# Designing a minibinder for a Brevundimonas phage protein

The target is a phage protein of the HK97 gp10 family, from Brevundimonas.

Target sequence: MAKGGLEGVERLARKLARMTPAVRKAAGQEVFMQAEEMAAQMRSIAPRADEPNDGEKVRDHIHVEEGRLGDVSYVVISDAKDAKGRPKAARVELGHKASNGRHVEPSPSFYPVVRSSQKRVKRRITAAMRRAIKKEAGL

Starting binder: MDIDEFDDSTVVKIMEIVFKVVSKNKWKGDKETEKKVRKELRKELKKIFSPELADILVTVLIKLFSVNKNFKEIIYLISD

This is the structural model for those sequences.
């Protein structure tokens, strides 16, 4: 005879709560791995010679940083700067008007990689969390 | 059948249902999307459990998301 589904449900809730640190860690590790893979893809398609052609190259400064949620979120950025110390990445990505009035065409490397990776990244993160749940449940 | 305790296989299925529904609806814990999330969780859980138990589970799972910091962060990650 059942003792009431509510007690079983409360035990479930406690079990799920105990599993959450491992699941969060697994998700964060996969987010980091996916960010590093995207950074590598962005480097591979970023222009070797970019505009403005002074200062640092966007390609050489693509890297992963911790994002808003600390060790479970990451961003891919380039902090390349021109000779005047001004950021270059957005101008290279989206296009701009040079100081001499010439239109510089976009040379996208970030948004195409993000768009092409979105479904795979979500699948990989979900799979990592599923593996962590099974491991914590003893499967 | 009545369940006094959920076995490990069932716990995995419940969590997979939660992640699927949360991700599909892009729920970030907001009240606007919560109604749809509750509906879909109930629909999926009724495939495994009685309607009465499914309703209890939905209530408990939504409460867990609201009070557990790790779950909130996990939800944010899979909905973003």
């Amino acid at each position: 005879m059942a003792k009431g589904g509510l007690e079983g449900v409360e035990r479930l809730a406690r079990k799920l709560a105990r599993m959450t640190p491992a699941v969060r860690k697994a998700a964060g590790q996969e987010v980091f791995m996916q960010a590093e893979e995207m950074a590598a893809q962005m480097r591979s398609i970023a222009p070797r010679a970019d505009e403005p052609n002074d200062g640092e190259k966007v390609r050489d400064h693509i890297h992963v940083e911790e994002g808003r949620l600390g060790d479970v979120s990451y961003v891919v950025i380039s902090d390349a700067k021109d000779a005047k110390g001004r950021p270059k990445a957005a101008r290279v990505e989206l296009g701009h008007k040079a100081s001499n009035g010439r239109h510089v065409e976009p040379s996208p490397s970030f948004y195409p990689v993000v768009r092409s990776s979105q479904k795979r990244v979500k699948r990989r993160i979900t799979a990592a969390m599923r593996r962590a749940i099974k491991k914590e449940a003893g499967l | 059948m009545d369940i006094d305790e959920f076995d490990d296989s069932t716990v995995v299925k419940i969590m997979e249902i939660v992640f699927k529904v949360v991700s599909k609806n892009k729920w970030k814990g907001d009240k606007e999307t919560e109604k749809k999330v509750r509906k879909e969780l109930r629909k999926e859980l009724k495939k495994i459990f009685s309607p009465e138990l499914a309703d209890i589970l939905v209530t408990v799972l939504i409460k867990l998301f609201s009070v557990n910091k790790n779950f909130k962060e996990i939800i944010y990650l899979i909905s973003d």

Every structure here, and every gain, loss or lack of change, is estimated by computation rather than measured.

## Around target T20

Binder F71, in helix 4, rests against target T20. What does F71→R do?

Result: It is predicted to destabilize the complex. The variant has no reliable placement, perhaps because a charged side chain replaces the ring's nonpolar surface poorly.

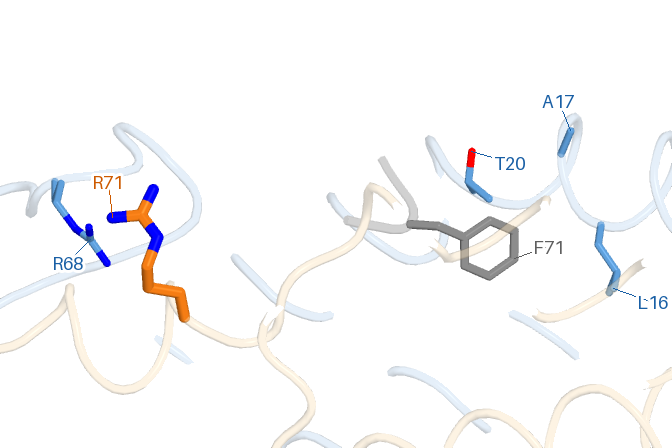
F71→R overlaid on the parent's pose near target L16, A17, T20 and R68, with the old side chain gray, the new one orange and target residues blue. The close-ups each come from a single predicted structure, whose polar contacts are dashed; only those that persist from model to model count as bonds in the text.

Binder N70 touches target T20, P21 and R24. How does N70→Q, the same amide on a longer arm, fare?

Result: Binding is less likely, by the model. The pose becomes uncertain, suggesting that length matters here.

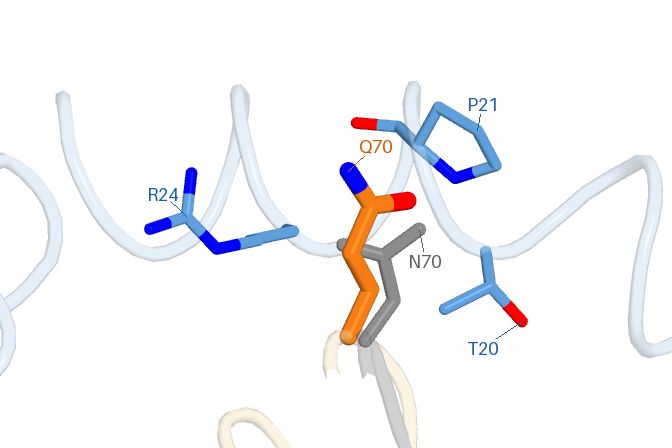
N70→Q beside target T20, P21 and R24.

## Around target V9 and L12

Binder V11, in helix 1, meets target L12, while binder Y76 grazes target L69. What follows from V11→I with Y76→H?

Result: The pair is predicted to destabilize the complex. With no dependable pose, neither substitution can be singled out.

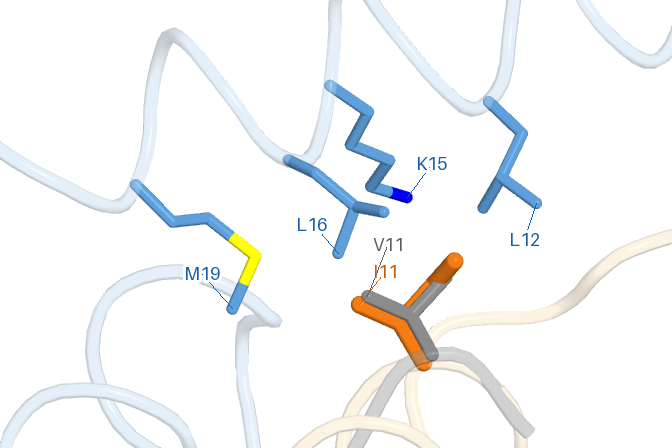
V11→I among target L12, K15, L16 and M19.

Binder L57, in helix 3, lies against target V9, and binder loop residue N68 against target T20. What about L57→F with N68→S?

Result: The model makes this variant less likely to bind and cannot place it firmly. The ring may be too bulky, or serine too short.

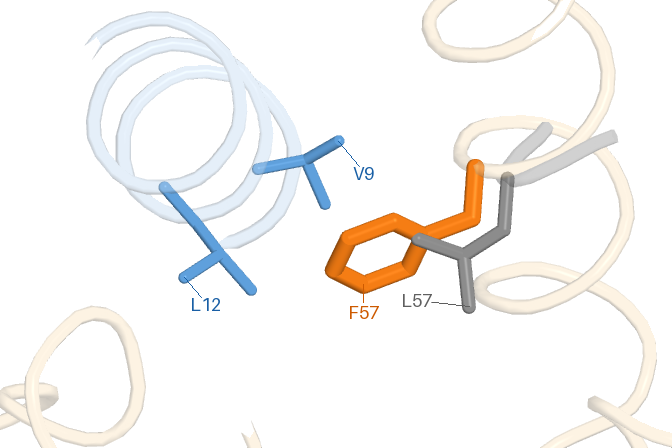
L57→F near target V9 and L12.

## Helix 1 and its flanking contacts

Binder K20 has no consistent partner on the target. What happens when K20→D reverses its charge?

Result: The substitution is predicted to stabilize the complex, and this variant becomes the parent. D20 forms a salt bridge with target R130, so the gain probably comes from offering that arginine an opposite charge.

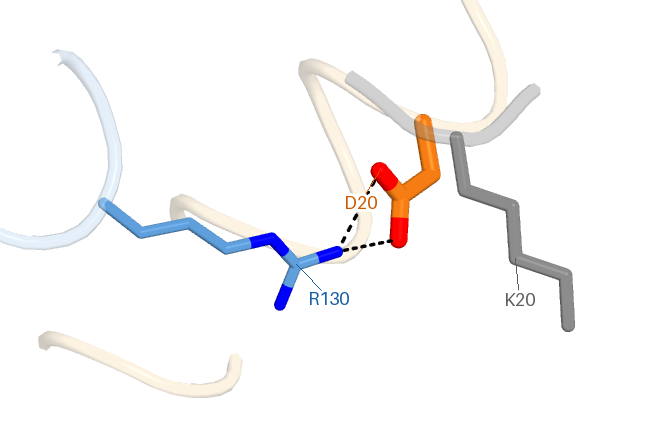
K20→D beside target R130.

Binder E16 also lies against target R130 and forms a salt bridge with it; binder L53 brushes target V9. How do E16→F and L53→I fare together?

Result: By the model, binding becomes less likely. F16 gives up the bridge but covers target R130, I133 and K134, I53 loses steady contact, and binder S23 gains a hydrogen bond to target K122. Either substitution could be responsible.

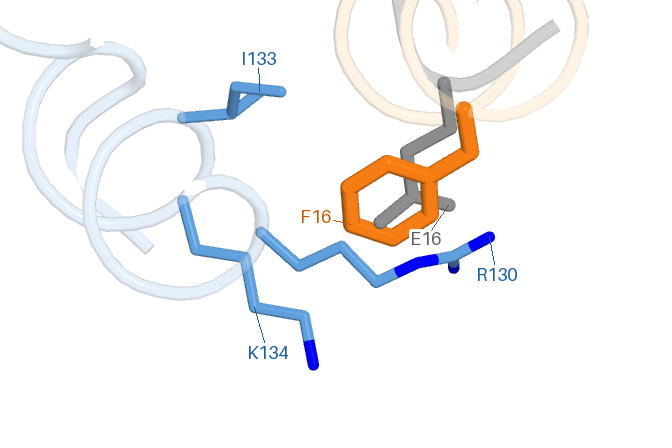
E16→F against target R130, I133 and K134.

Binder F6, in the loop before helix 1, covers target G8, V9 and L12, and binder S9 skims target L139. What comes of F6→I with S9→K?

Result: A less stable complex is predicted. I6 keeps only target L12, and K9 remains peripheral. Binder V60 picks up target A13, but binder V11, F19 and L57 each lose packing. Isoleucine may cover too little of this nonpolar patch.

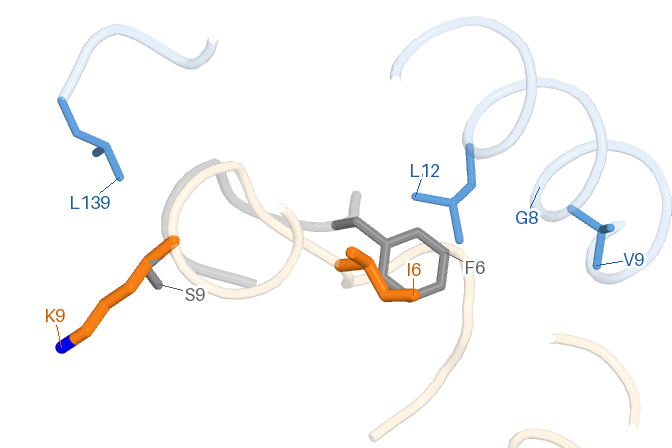
F6→I and S9→K with target G8, V9, L12 and L139.

## Helix 4 and helix 1 across the face

Binder I78 sits against target M129. Does moving its branch point, with I78→L, matter?

Result: Predicted stability is about the same, and the parent stays. L78 keeps target M129 and adds a backbone hydrogen bond to target K122, while binder E16 and F19 lose some packing. The site appears to accept either isomer.

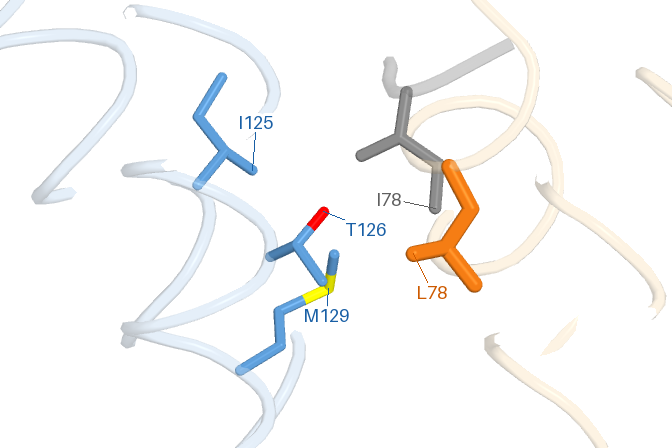
I78→L near target I125, T126 and M129.

Binder E16 and E73 form salt bridges with target R130 and R24, respectively. What if both are shortened, by E16→D and E73→S?

Result: The variant is less likely to bind, by the model. D16 keeps its bridge but not its packing, and S73 touches target R24 without a charge to pair with it. Binder V12 loses target I133, and binder F19 trades target V23 for R130. Either shortening may contribute.

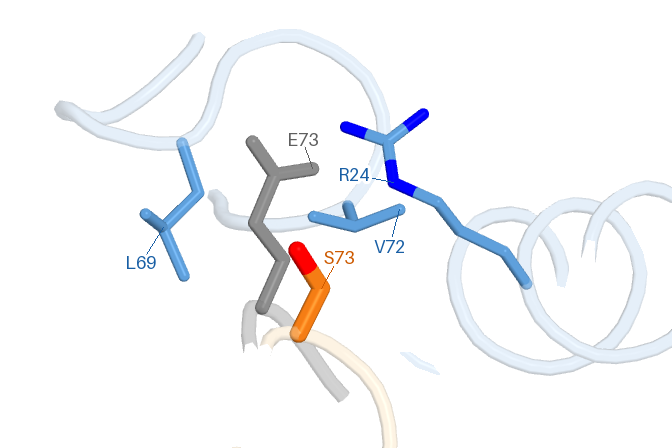
E73→S with target R24, L69 and V72.

Binder V12 nestles among target I133, K134 and L139, and binder I14 touches target L12. What do V12→M and I14→M bring?

Result: They are predicted to destabilize the complex greatly. No trustworthy pose emerges; long, flexible methionines may fit poorly where compact, branched residues sat.

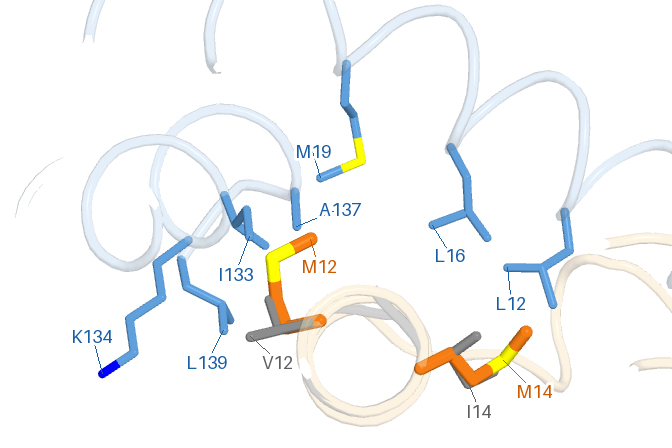
V12→M and I14→M overlaid on the parent's pose near target L12, I133, K134 and L139.

Binder E16 still pairs with target R130. How does E16→L do alone?

Result: The model finds binding far less likely and leaves the pose unresolved. Leucine forfeits the salt bridge, presumably without enough packing in return.

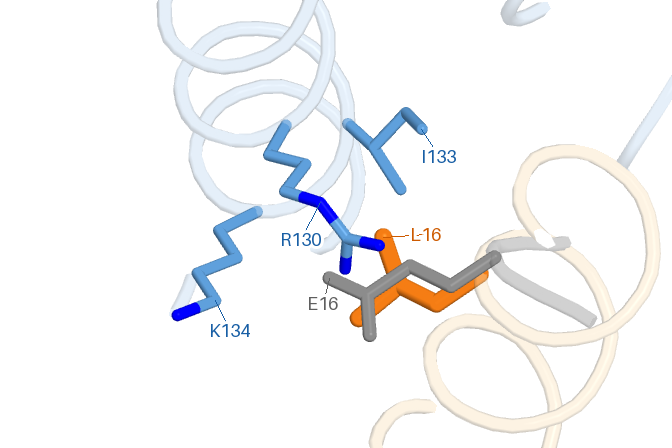
E16→L near target R130, I133 and K134.

## Nonpolar contacts and the interface rim

Binder L64, in helix 3, leans on target A17. What is the effect of L64→A?

Result: Predicted stability falls sharply, and the binder has no settled position. Target alanine offers little side chain, so the binder probably has to supply the bulk. Leucine may also support the binder's own fold.

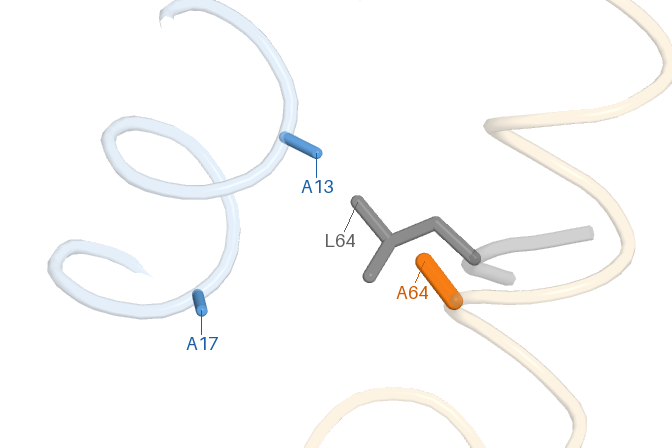
L64→A opposite target A13 and A17.

Binder V12 contacts target I133, K134 and L139, binder Y76 contacts target L69, and binder I78 contacts target M129. What about V12→A, Y76→R and I78→L together?

Result: The combination is predicted to destabilize the complex. A12 only grazes its neighbours, R76 stays on target L69, and L78 again touches target M129 and bonds to K122 through the backbone. Other contacts shift both ways. Since I78→L alone was neutral, the cost may lie in the other two or in their combination.

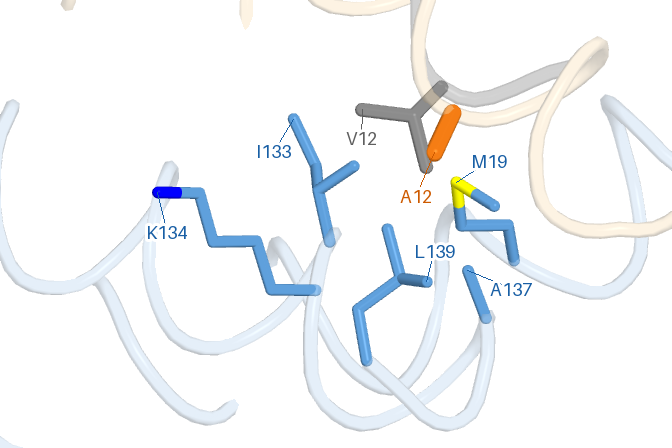
V12→A amid target M19, I133, K134, A137 and L139.

Binder D8 forms a salt bridge with target K15 and touches A137 and L139. Binder D4 lightly meets the target between G4 and R11, and binder F71 now only brushes target T20. What follows from D4→Q, D8→W and F71→Q?

Result: Binding is much less likely, by the model, with no credible pose. Replacing a paired charge with bulky tryptophan is a plausible cause, though the other substitutions may share the cost.

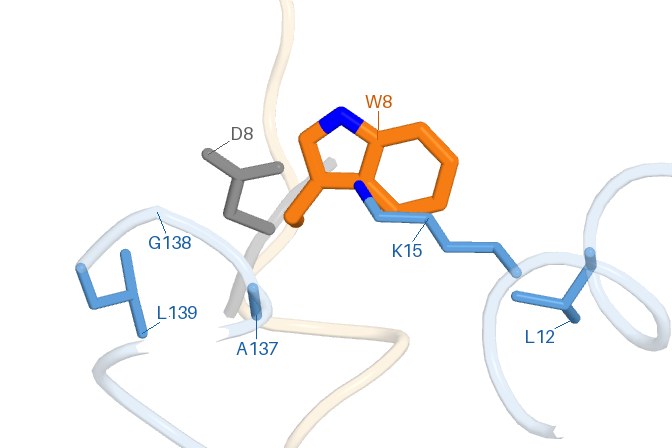
D8→W overlaid on the parent's pose near target L12, K15, A137 and L139.

Binder L61 just reaches target L16, and binder L77 rests on target V72. How do L61→A and L77→I fare?

Result: A large destabilization is predicted, and the model cannot dock the variant reliably. These modest contacts hardly explain it; the binder's own packing may suffer.

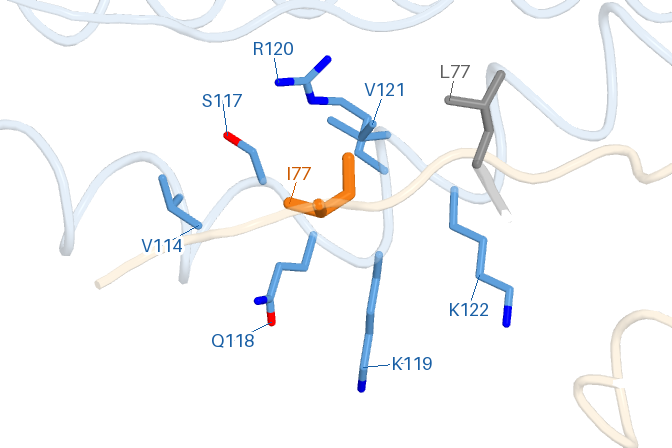
L77→I overlaid on the parent's pose, with target V114 and S117 through K122.

## Around target R130 and R24

Binder E16 pairs with target R130, binder K69 has no regular partner, and binder Y76 lies on target L69. What happens with E16→F, K69→P and Y76→R?

Result: The trio is predicted to stabilize the complex and becomes the parent. F16 spreads over target R130, I133 and K134, P69 grazes target R24, and R76 hydrogen-bonds to the backbone of target V72. Binder N70 gains a hydrogen bond to target R24, while binder E73 loses its bridge there and approaches the like-charged target D71.

The ring may cover enough surface to offset its lost charge, and proline may steady the start of helix 4. Yet E16→F and Y76→R each appeared in a losing variant, so no single substitution earns the credit.

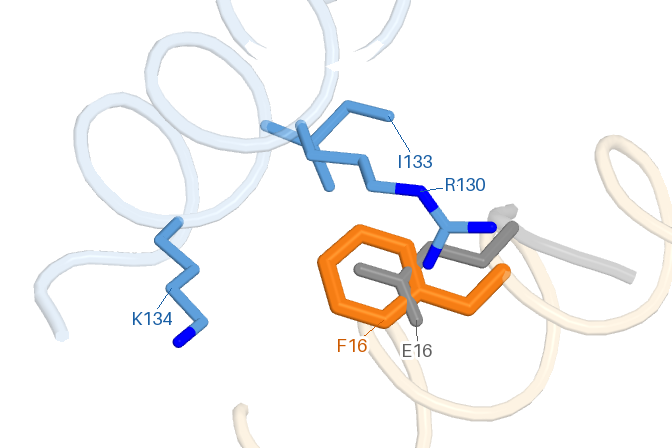
E16→F alongside target R130, I133 and K134.

Binder D20 bridges to target R130, and binder N70 touches target T20 and hydrogen-bonds to R24. What do D20→Q and N70→W do?

Result: By the model, the variant is far less likely to bind, and its placement is doubtful. It removes the charge that helped earlier and enlarges a position where even glutamine fared poorly; both may matter.

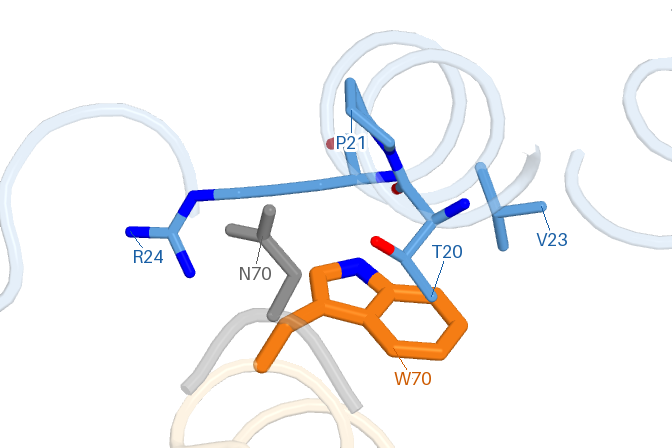
N70→W near target T20, P21, V23 and R24.

## Around target L12, K15 and A137

Binder V12 still contacts target I133, K134 and L139, and binder L57 contacts target V9. What comes of V12→A with L57→I?

Result: A more stable complex is predicted, making this the parent. A12 lightly touches target I133, A137 and L139, and I57 skims target L12. Binder I3 now covers target G8, V9 and L12, as binder F6 withdraws from G8 and V9. The opening loop may sit better this way, but V12→A lost in other company, so it cannot be credited alone.

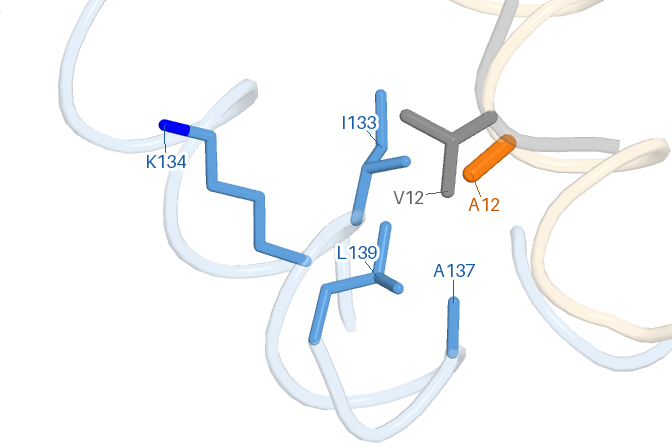
V12→A near target I133, K134, A137 and L139.

Binder D8 bridges to target K15 and touches A137, while binder N70 meets target T20 and bonds to R24. How do D8→N and N70→Y fare?

Result: The model rates binding as less likely. N8 trades the salt bridge for a hydrogen bond, and Y70 lies across target T20, P21 and R24 without hydrogen bonding. Binder E73 regains its bridge to target R24, but binder L64 loses target A17. The weaker polar pairings plausibly outweigh the additions.

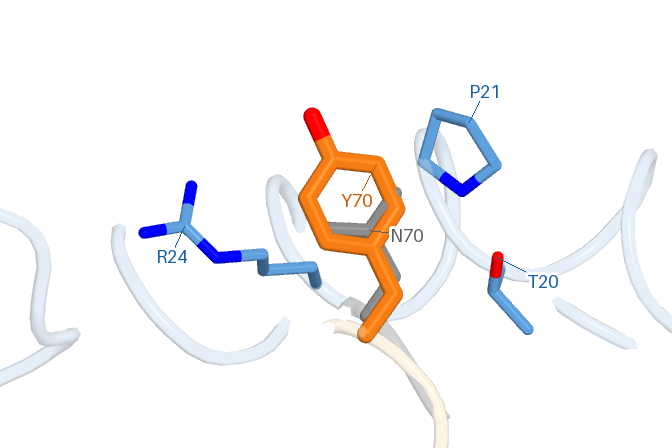
N70→Y against target T20, P21 and R24.

## What this target wants from a binder

The best design carries V12→A, E16→F, K20→D, L57→I, K69→P and Y76→R, and by the model it is far more likely to bind than the starting binder.

Final binder: MDIDEFDDSTVAKIMFIVFDVVSKNKWKGDKETEKKVRKELRKELKKIFSPELADIIVTVLIKLFSVNPNFKEIIRLISD

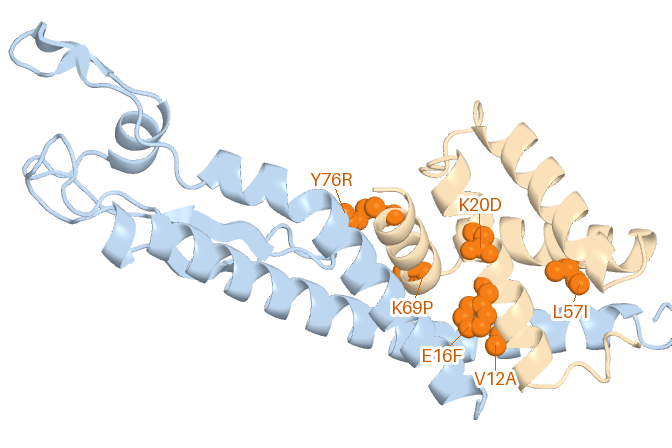
The final complex, with the target pale blue, the binder pale orange and side chains that differ from the start as orange spheres.

The predictions favor a nonpolar centre. Binder I3, F6, V11, M15, V60 and L64 cover the target helix from G8 to A17. Binder F16 and F19 lie on target R130 and I133, while binder F71, I74 and L77 between them cover target T20, V23, V72 and M129.

Around that centre, they favor acids facing the target's basic residues: binder D20 with target R130, the clearest single gain, binder D8 with target K15, and binder D80 with target K122. Binder N70 offers target R24 a compact hydrogen-bonding partner, and binder R76 reaches the backbone of target V72.

On the binder, the predictions argue against shrinking L64, enlarging N70, putting arginine at 71 or putting leucine at 16. Less directly, they discourage neutralizing D8 or D20 and adding bulk at 12 or 57. F16, A12 and R76 helped only as parts of particular combinations, so they are best kept with the substitutions that accompanied them.